Mutating a minibinder against an ArsR-type domain from Leptolinea

The target is an HTH arsR-type domain-containing protein from Leptolinea, possibly just one domain of it: MQALADPTRLIILRLIRAMSMTNTDMAAYLGLARPTVSIHARILREAGLIRSWEEGRVTRHEIDPAAVHKLFRDLEKFLDLPSE

The starting design is a helical minibinder of 93 residues: SSPEERRRLARRLRQILAVLRSNREALEEIVAAGDPADSDLFMALVGNSALILVQNKPVIRAAREELEREEYVRLLRQIKAELRAIHRIEENA

This is the structural model for those sequences.
């Protein structure tokens, strides 16, 4: 259920924060197929939590602090009550 | 629409609130225990909190239309308060 914490995505966020890992590195660490890691990374990227780029044949990720702050501000506005 | 759908939506909002509350409490413990800049769990909890809301925007929109106003307002105020608290913790780290 997407409303509950997804353990795999939580672990992926931890790895990106700690080490700026590639999809290949994360797949090896987690024992997952690379396409599975790519799907999770795409969800995180589309939500605005990470940015990604190609470094040779691998995809590397990092957390973009400015984008994270903007995401929080936008979500706080989304949660405003109609009379606010 | 139906009473069943309203109960489902209210349950989903309470689940969102519970996860955010749990994440906020965990973040406070990380900050109290040491240097949050070195904690990979810190940013994962922050990110997961935002992701839960992004992925559940349709549930929140439906609840705005379907739940009794007092119940919706009570739940949404608590959800917003937890999110703001998480954001303040992240900003101060």
């Amino acid at each position: 259920m997407q409303a509950l914490a997804d353990p795999t995505r939580l672990i992926i966020l931890r790895l990106i924060r700690a080490m700026s890992m590639t999809n290949t590195d994360m797949a090896a660490y987690l024992g997952l197929a690379r396409p599975t890691v790519s799907i999770h990374a795409r969800i995180l990227r589309e939500a605005g939590l990470i940015r990604s780029w190609e470094e040779g044949r691998v995809t590397r990720h990092e957390i973009d602090p400015a984008a994270v702050h903007k995401l929080f501000r936008d979500l706080e506005k989304f949660l405003d009550l109609p009379s606010e | 629409s139906s009473p069943e759908e309203r109960r489902r939506l209210a349950r989903r909002l309470r689940q969102i609130l519970a996860v955010l509350r749990s994440n906020r409490e965990a973040l406070e413990e990380i900050v109290a225990a040491g240097d949050p800049a070195d904690s990979d769990l810190f940013m994962a909890l922050v990110g997961n909190s935002a992701l839960i809301l992004v992925q559940n925007k349709p549930v929140i929109r439906a609840a705005r239309e379907e739940l009794e106003r007092e119940e919706y307002v009570r739940l949404l105020r608590q959800i917003k308060a937890e999110l703001r608290a998480i954001h303040r913790i992240e900003e101060n780290a």

The site is largely helical. Binder helix 2 runs from target R14 and R17 across a nonpolar surface that includes target L10, L13, L71, F72, L75 and F78. Binder helix 3 lies along target H69, F72, E76 and L79 and reaches the tail at target D80 and L81. Every structure and outcome here is a model's prediction, and none is a laboratory measurement. Each mutant is built on the current lead, initially the starting design, and replacements always refer to the binder.

The L45K, K57R mutant is predicted to be about as good a binder as the current lead. Both replacements lie in helix 2. L45 only grazes target L10, and lysine there finds no steady partner. R57 rests against target F78 as K57 does, so either long, basic side chain seems able to cover that ring. Neither replacement is kept.

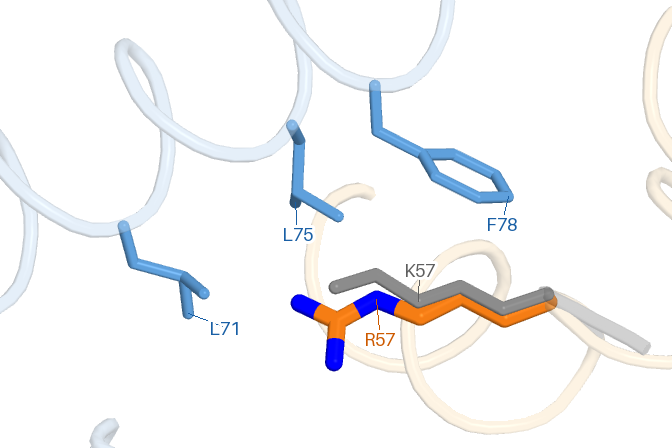
K57R near target L71, L75 and F78, with the old side chain in gray, the new one in orange and target residues in blue. These views use one predicted model apiece and draw its polar contacts as dashes; the text follows the consensus of the predictions, so the two can differ.

According to the prediction, the E90F mutant binds the target better than the current lead. In helix 3, E90 hydrogen-bonds to target H69. Phenylalanine gives up that bond and lies against target P65, V68 and H69 together. Covering this mostly nonpolar patch is probably worth more than a single polar link. This mutant becomes the lead.

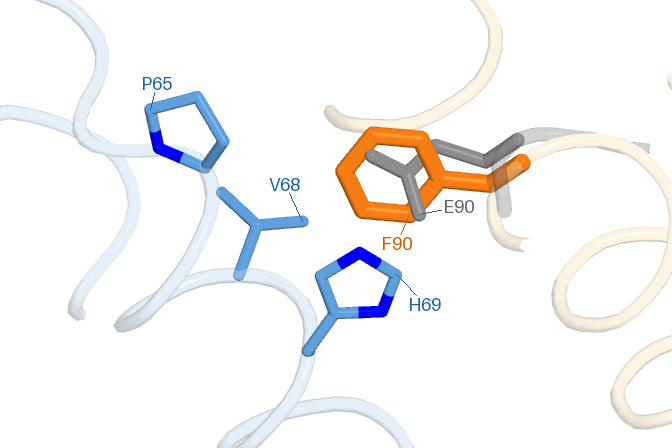
E90F with target P65, V68 and H69.

Introduce A50M and K80L, and the model predicts a decline in binding. A50, in helix 2, sits against target L71 and F72, and methionine reaches V68 and L75 as well. In helix 3, L80 stays on target L79 and adds E76, but cannot form the salt bridge that K80 makes with target D80. Binder helix 1 also loses contact with target L4. Crowding at position 50 may be responsible, or the lost charge pair, but the two are not separated. The lead stands.

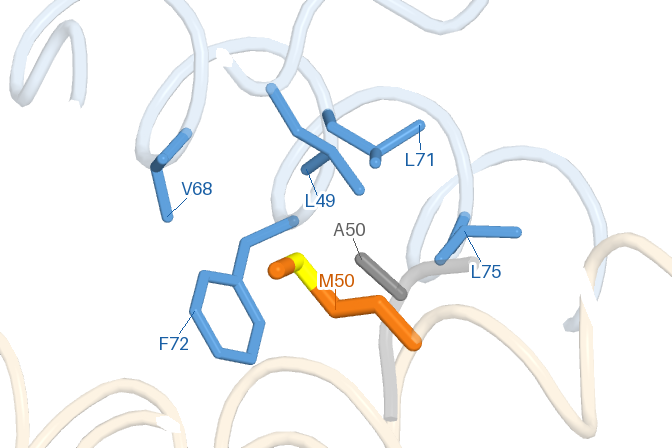
A50M among target L49, V68, L71, F72 and L75.

With R84Y and F90M, both in helix 3, the mutant is modelled as roughly the equal of the current lead. R84 forms a salt bridge with target E76, which tyrosine hardly reaches. M90 still covers target V68 and H69, though not P65. This suggests that the bridge is dispensable and that a flexible nonpolar side chain can stand in for the ring. Both replacements are set aside.

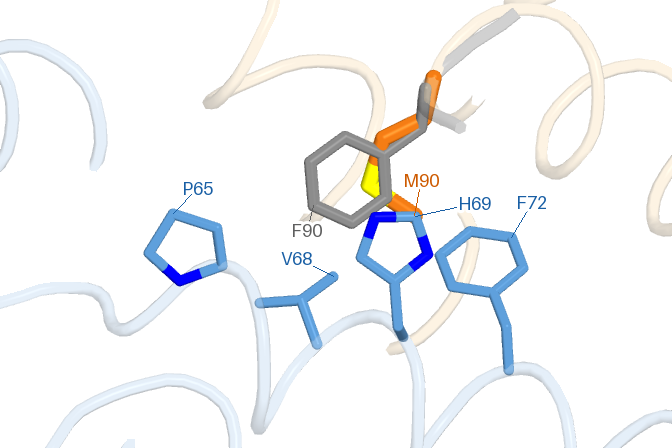
F90M with target P65, V68, H69 and F72.

The mutant carrying L41Y, K80E and E91P is expected to bind much as the current lead does. Y41, in helix 2, leans on target R14 just as leucine does. In helix 3, E80 keeps target L79 but brings a negative charge close to target D80, replacing attraction with repulsion. E91 lies against target H69, while the proline mutant reaches it through a backbone hydrogen bond. Any cost of the charge reversal is apparently small or offset here. None is carried forward.

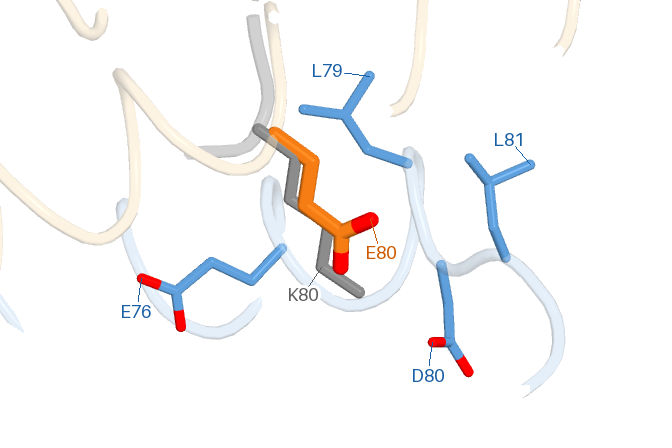
K80E beside target E76, L79, D80 and L81.

Introduce V59D and R61K in helix 2, and predicted binding shows no real shift. Position 59 has no lasting target contact as either valine or aspartate. K61 lies on target F78 like the arginine before it, preserving both the charge and the long aliphatic stem. The lead is unchanged.

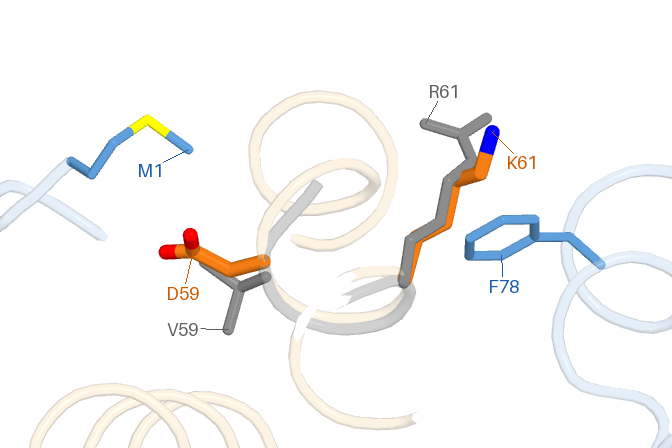
R61K and V59D with target M1 and F78.

The R12K, Q15T, R64K mutant is a binder on a par with the current lead, by the model's estimate. In helix 1, R12 and Q15 both touch target L4. T15 keeps that contact, while K12 only brushes target M1 and L4. In helix 2, R64 has no steady partner in this lead, and lysine just skims target P82. These swaps among polar residues seem to alter little at the edges of the site, and none is retained.

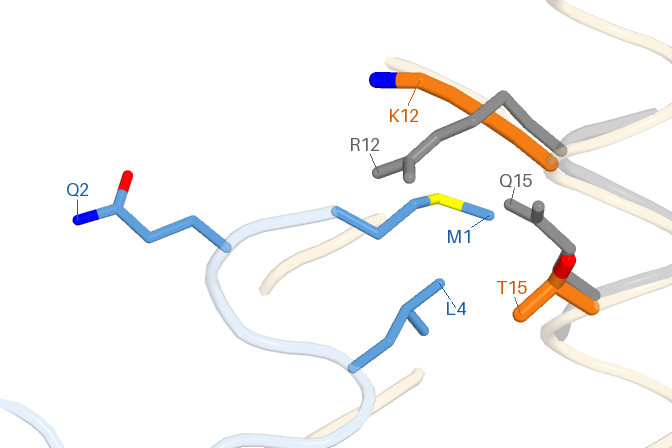
R12K and Q15T near target M1, Q2 and L4.

In the prediction, the L76T, R77Y mutant binds about as well as the current lead. In helix 3, L76 touches target L79 and L81, while R77 touches L81 and pairs with target E84. Neither new side chain holds a contact. Shedding all this without a clear penalty suggests that these links to the target's tail contribute little. The lead stays as it is.

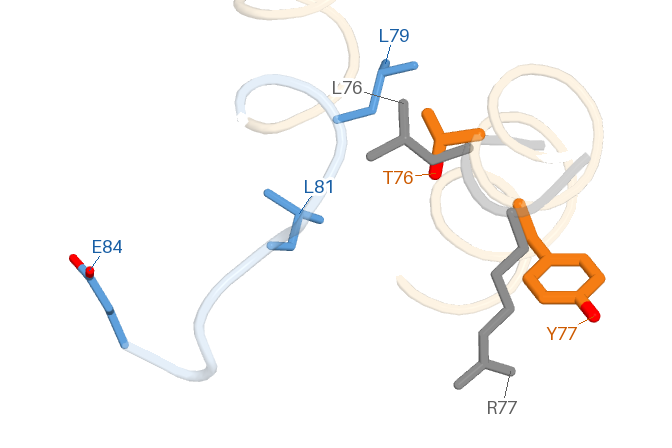
L76T and R77Y with target L79, L81 and E84.

Introduce N48H, V59A and L83T, and the computed result is an improvement in binding. In helix 2, N48 barely reaches target L10 and L13, whereas the histidine ring settles on L10. Position 59 remains out of contact. In helix 3, the smaller T83 keeps target F72 and trades L75 and E76 for L79. Binder M43 also gains target V68, and binder L51 gains target R9 and L44. Helix 2 may be seating more closely, though no single replacement can take the credit. All three enter the lead.

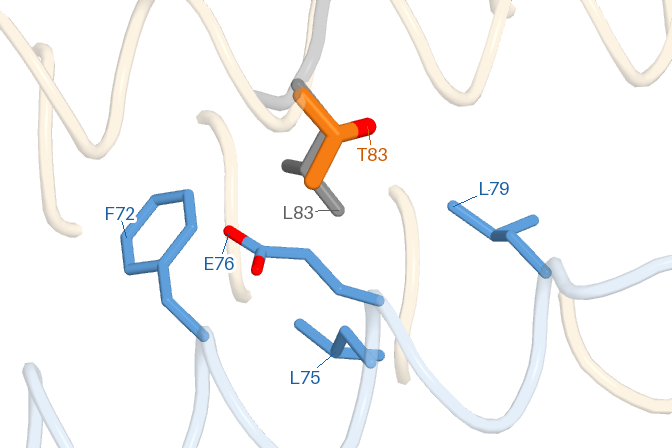
L83T with target F72, L75, E76 and L79.

With Q55E, N56T and K80E, the mutant is predicted to be a worse binder than the current lead. In helix 2, E55 turns a glancing contact into a salt bridge with target R9, and T56 loses the faint touch of N56 on target L4. E80 again sits near the like charge of target D80. Farther away, binder D40 loses its salt bridge with target R14. Since K80E also appears in a mutant with unchanged predicted binding, it cannot simply take the blame. All three are dropped.

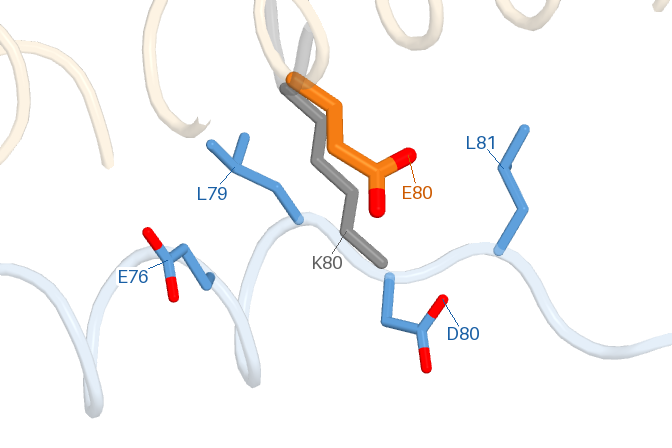
K80E with target E76, L79, D80 and L81.

The model has the R12V, Q15L, E29R mutant binding better than the current lead. All three replacements are in helix 1. L15 extends the glutamine's contact with target L4 to M1 as well, a natural match of nonpolar side chains. V12, like the arginine, only grazes target L4, and position 29 stays away from the target. Elsewhere, binder R64 gains hydrogen bonds to the backbone of target F78 and D80. L15 is a plausible contributor, but it is not tested alone. This mutant takes over as lead.

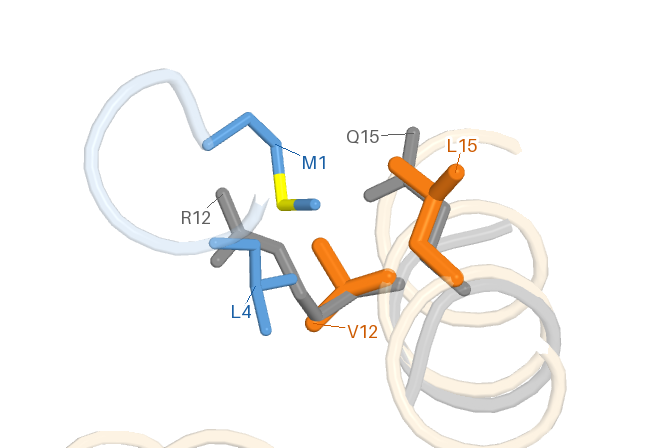
Q15L and R12V with target M1 and L4.

Introduce H48R alone, and what follows is a steep decline in predicted binding. Arginine in this helix 2 position still touches target L10, as histidine does. However, binder D40 loses its salt bridge with target R14 and its contact with R17, and binder L41 leaves R14. A long, positive side chain near the target's arginines probably disturbs this end of the interface. H48 stays.

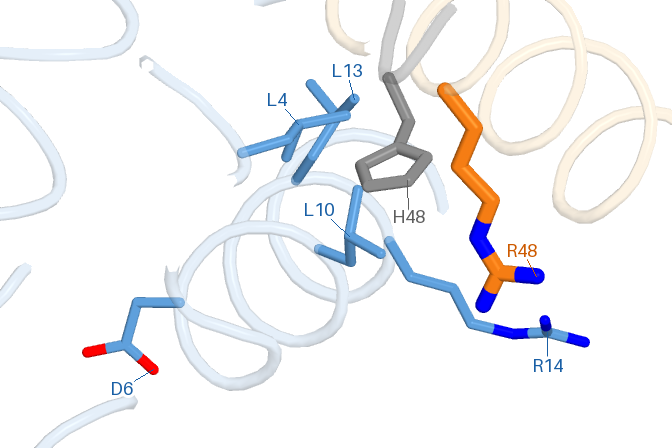
H48R among target L4, D6, L10, L13 and R14.

The D40K, L53Y mutant is modelled as a far worse binder than the current lead. In helix 2, D40 lies against target R14, R17 and A18 and pairs with R14, whereas lysine scarcely touches R17. Y53, in the same helix, keeps the leucine's contact with target L75 and adds F78. The whole binder shifts on the target. Repulsion between K40 and the arginines is a likely cause, although the bulkier tyrosine may contribute. Neither is kept.

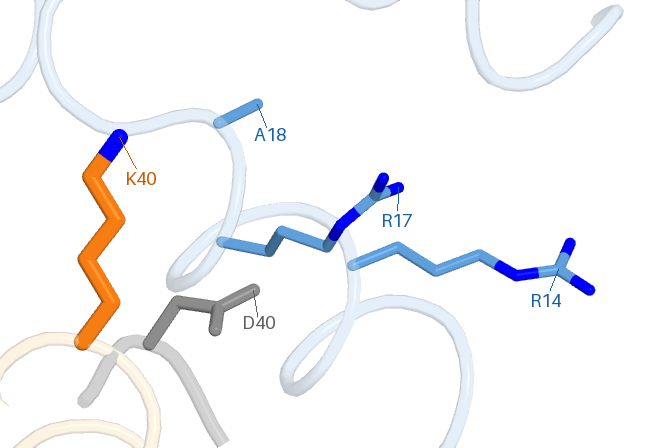
D40K with target R14, R17 and A18.

According to the model, the R61N, L76Q, F90Y mutant binds much worse than the current lead. N61, in helix 2, rests on target F78, which R61 only brushes in this lead. In helix 3, Q76 exchanges the leucine's contact with target L81 for a hydrogen bond to the backbone of L79. Y90 keeps the phenylalanine's partners and adds a hydrogen bond to the backbone of target P65. These local contacts do not explain the drop, though the distant bridge from binder D40 to target R14 is lost again. The lead holds.

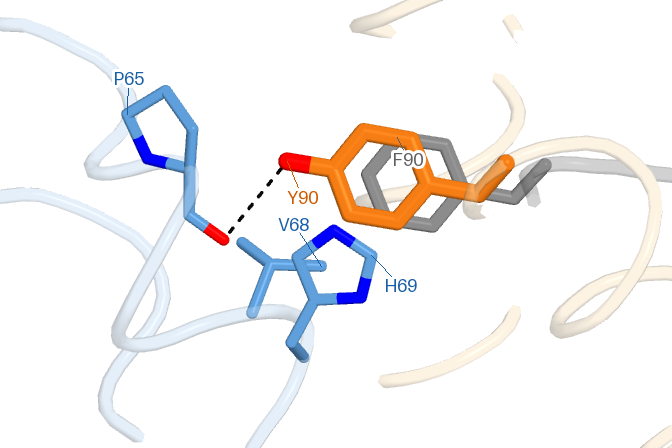
F90Y with target P65, V68 and H69.

Introduce N23H and R61A, and predicted binding improves. Position 23, in helix 1, has no steady target contact before or after. A61, in helix 2, only skims target F78, as the arginine does. Binder K80 gains a salt bridge with target E84, but the contacts offer no clear explanation for the gain. Both replacements join the lead.

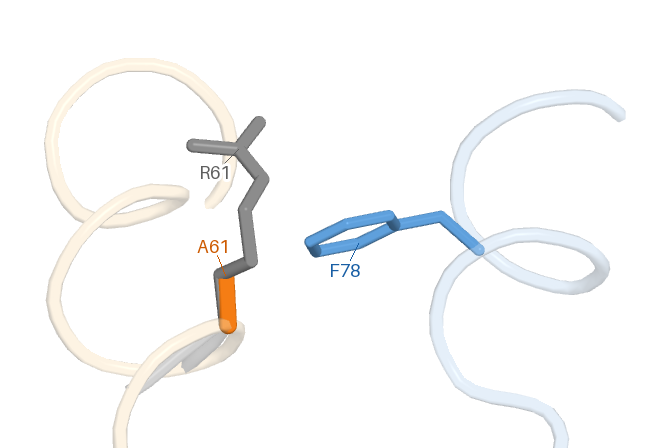
R61A beside target F78.

The V46W, I60W mutant is predicted to be a far worse binder than the current lead. In helix 2, V46 sits against target F72, and I60 against target F78 and L79. With both tryptophans present, the model cannot place the binder reliably, so their contacts are unknown. One or both rings are probably too large for the space available. Both are discarded.

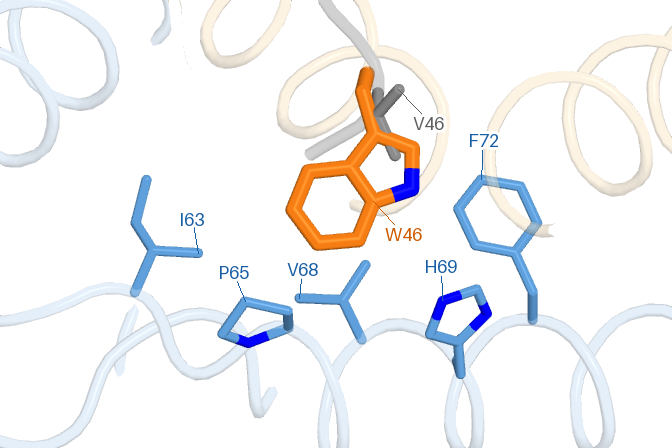
V46W, overlaid on the pose of the current lead, with target I63, P65, V68, H69 and F72.

The best design overall carries R12V, Q15L, N23H, E29R, N48H, V59A, R61A, L83T and E90F. It has a confidently modelled interface and is predicted to bind far better than the starting design: SSPEERRRLARVLRLILAVLRSHREALERIVAAGDPADSDLFMALVGHSALILVQNKPAIAAAREELEREEYVRLLRQIKAETRAIHRIFENA

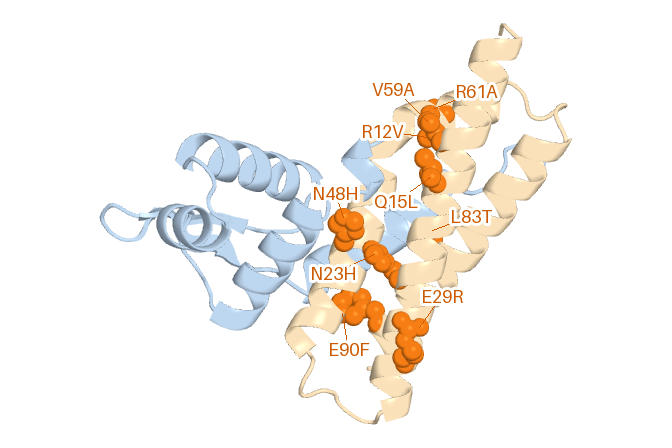
The final complex, with the target in pale blue, the binder in pale orange and side chains that differ from the start as orange spheres.

For this target, the predictions favor a nonpolar binder face built from small and medium side chains. Binder V46, A50, L51, L53, V54 and I60, with T83 alongside, cover the surface running from target L49 and L71 through F72 and L75 to F78 and L79. Mutants that add bulk at 46, 50, 53 or 60 all fare worse, though each carries a second replacement.

At the edges, the predictions favor a sizeable nonpolar residue at binder position 90 over target P65, V68 and H69, with phenylalanine the best supported. Leucine at 15 against target M1 and L4 and histidine at 48 against target L10 also appear to suit the site, although each arrives with other replacements. Binder H87 supplies hydrogen bonds to target H69 and E76, but is never varied.

Charge seems to matter most near target R14 and R17. The predictions favor aspartate at binder position 40, and every mutant that loses its bridge to target R14 has weaker predicted binding. Positive side chains at 40 and 48 are best avoided. Salt bridges to target E76, D80 and E84 look more negotiable, and extra hydrogen bonds or charge pairs do not guarantee a predicted gain when this acidic anchor is disturbed.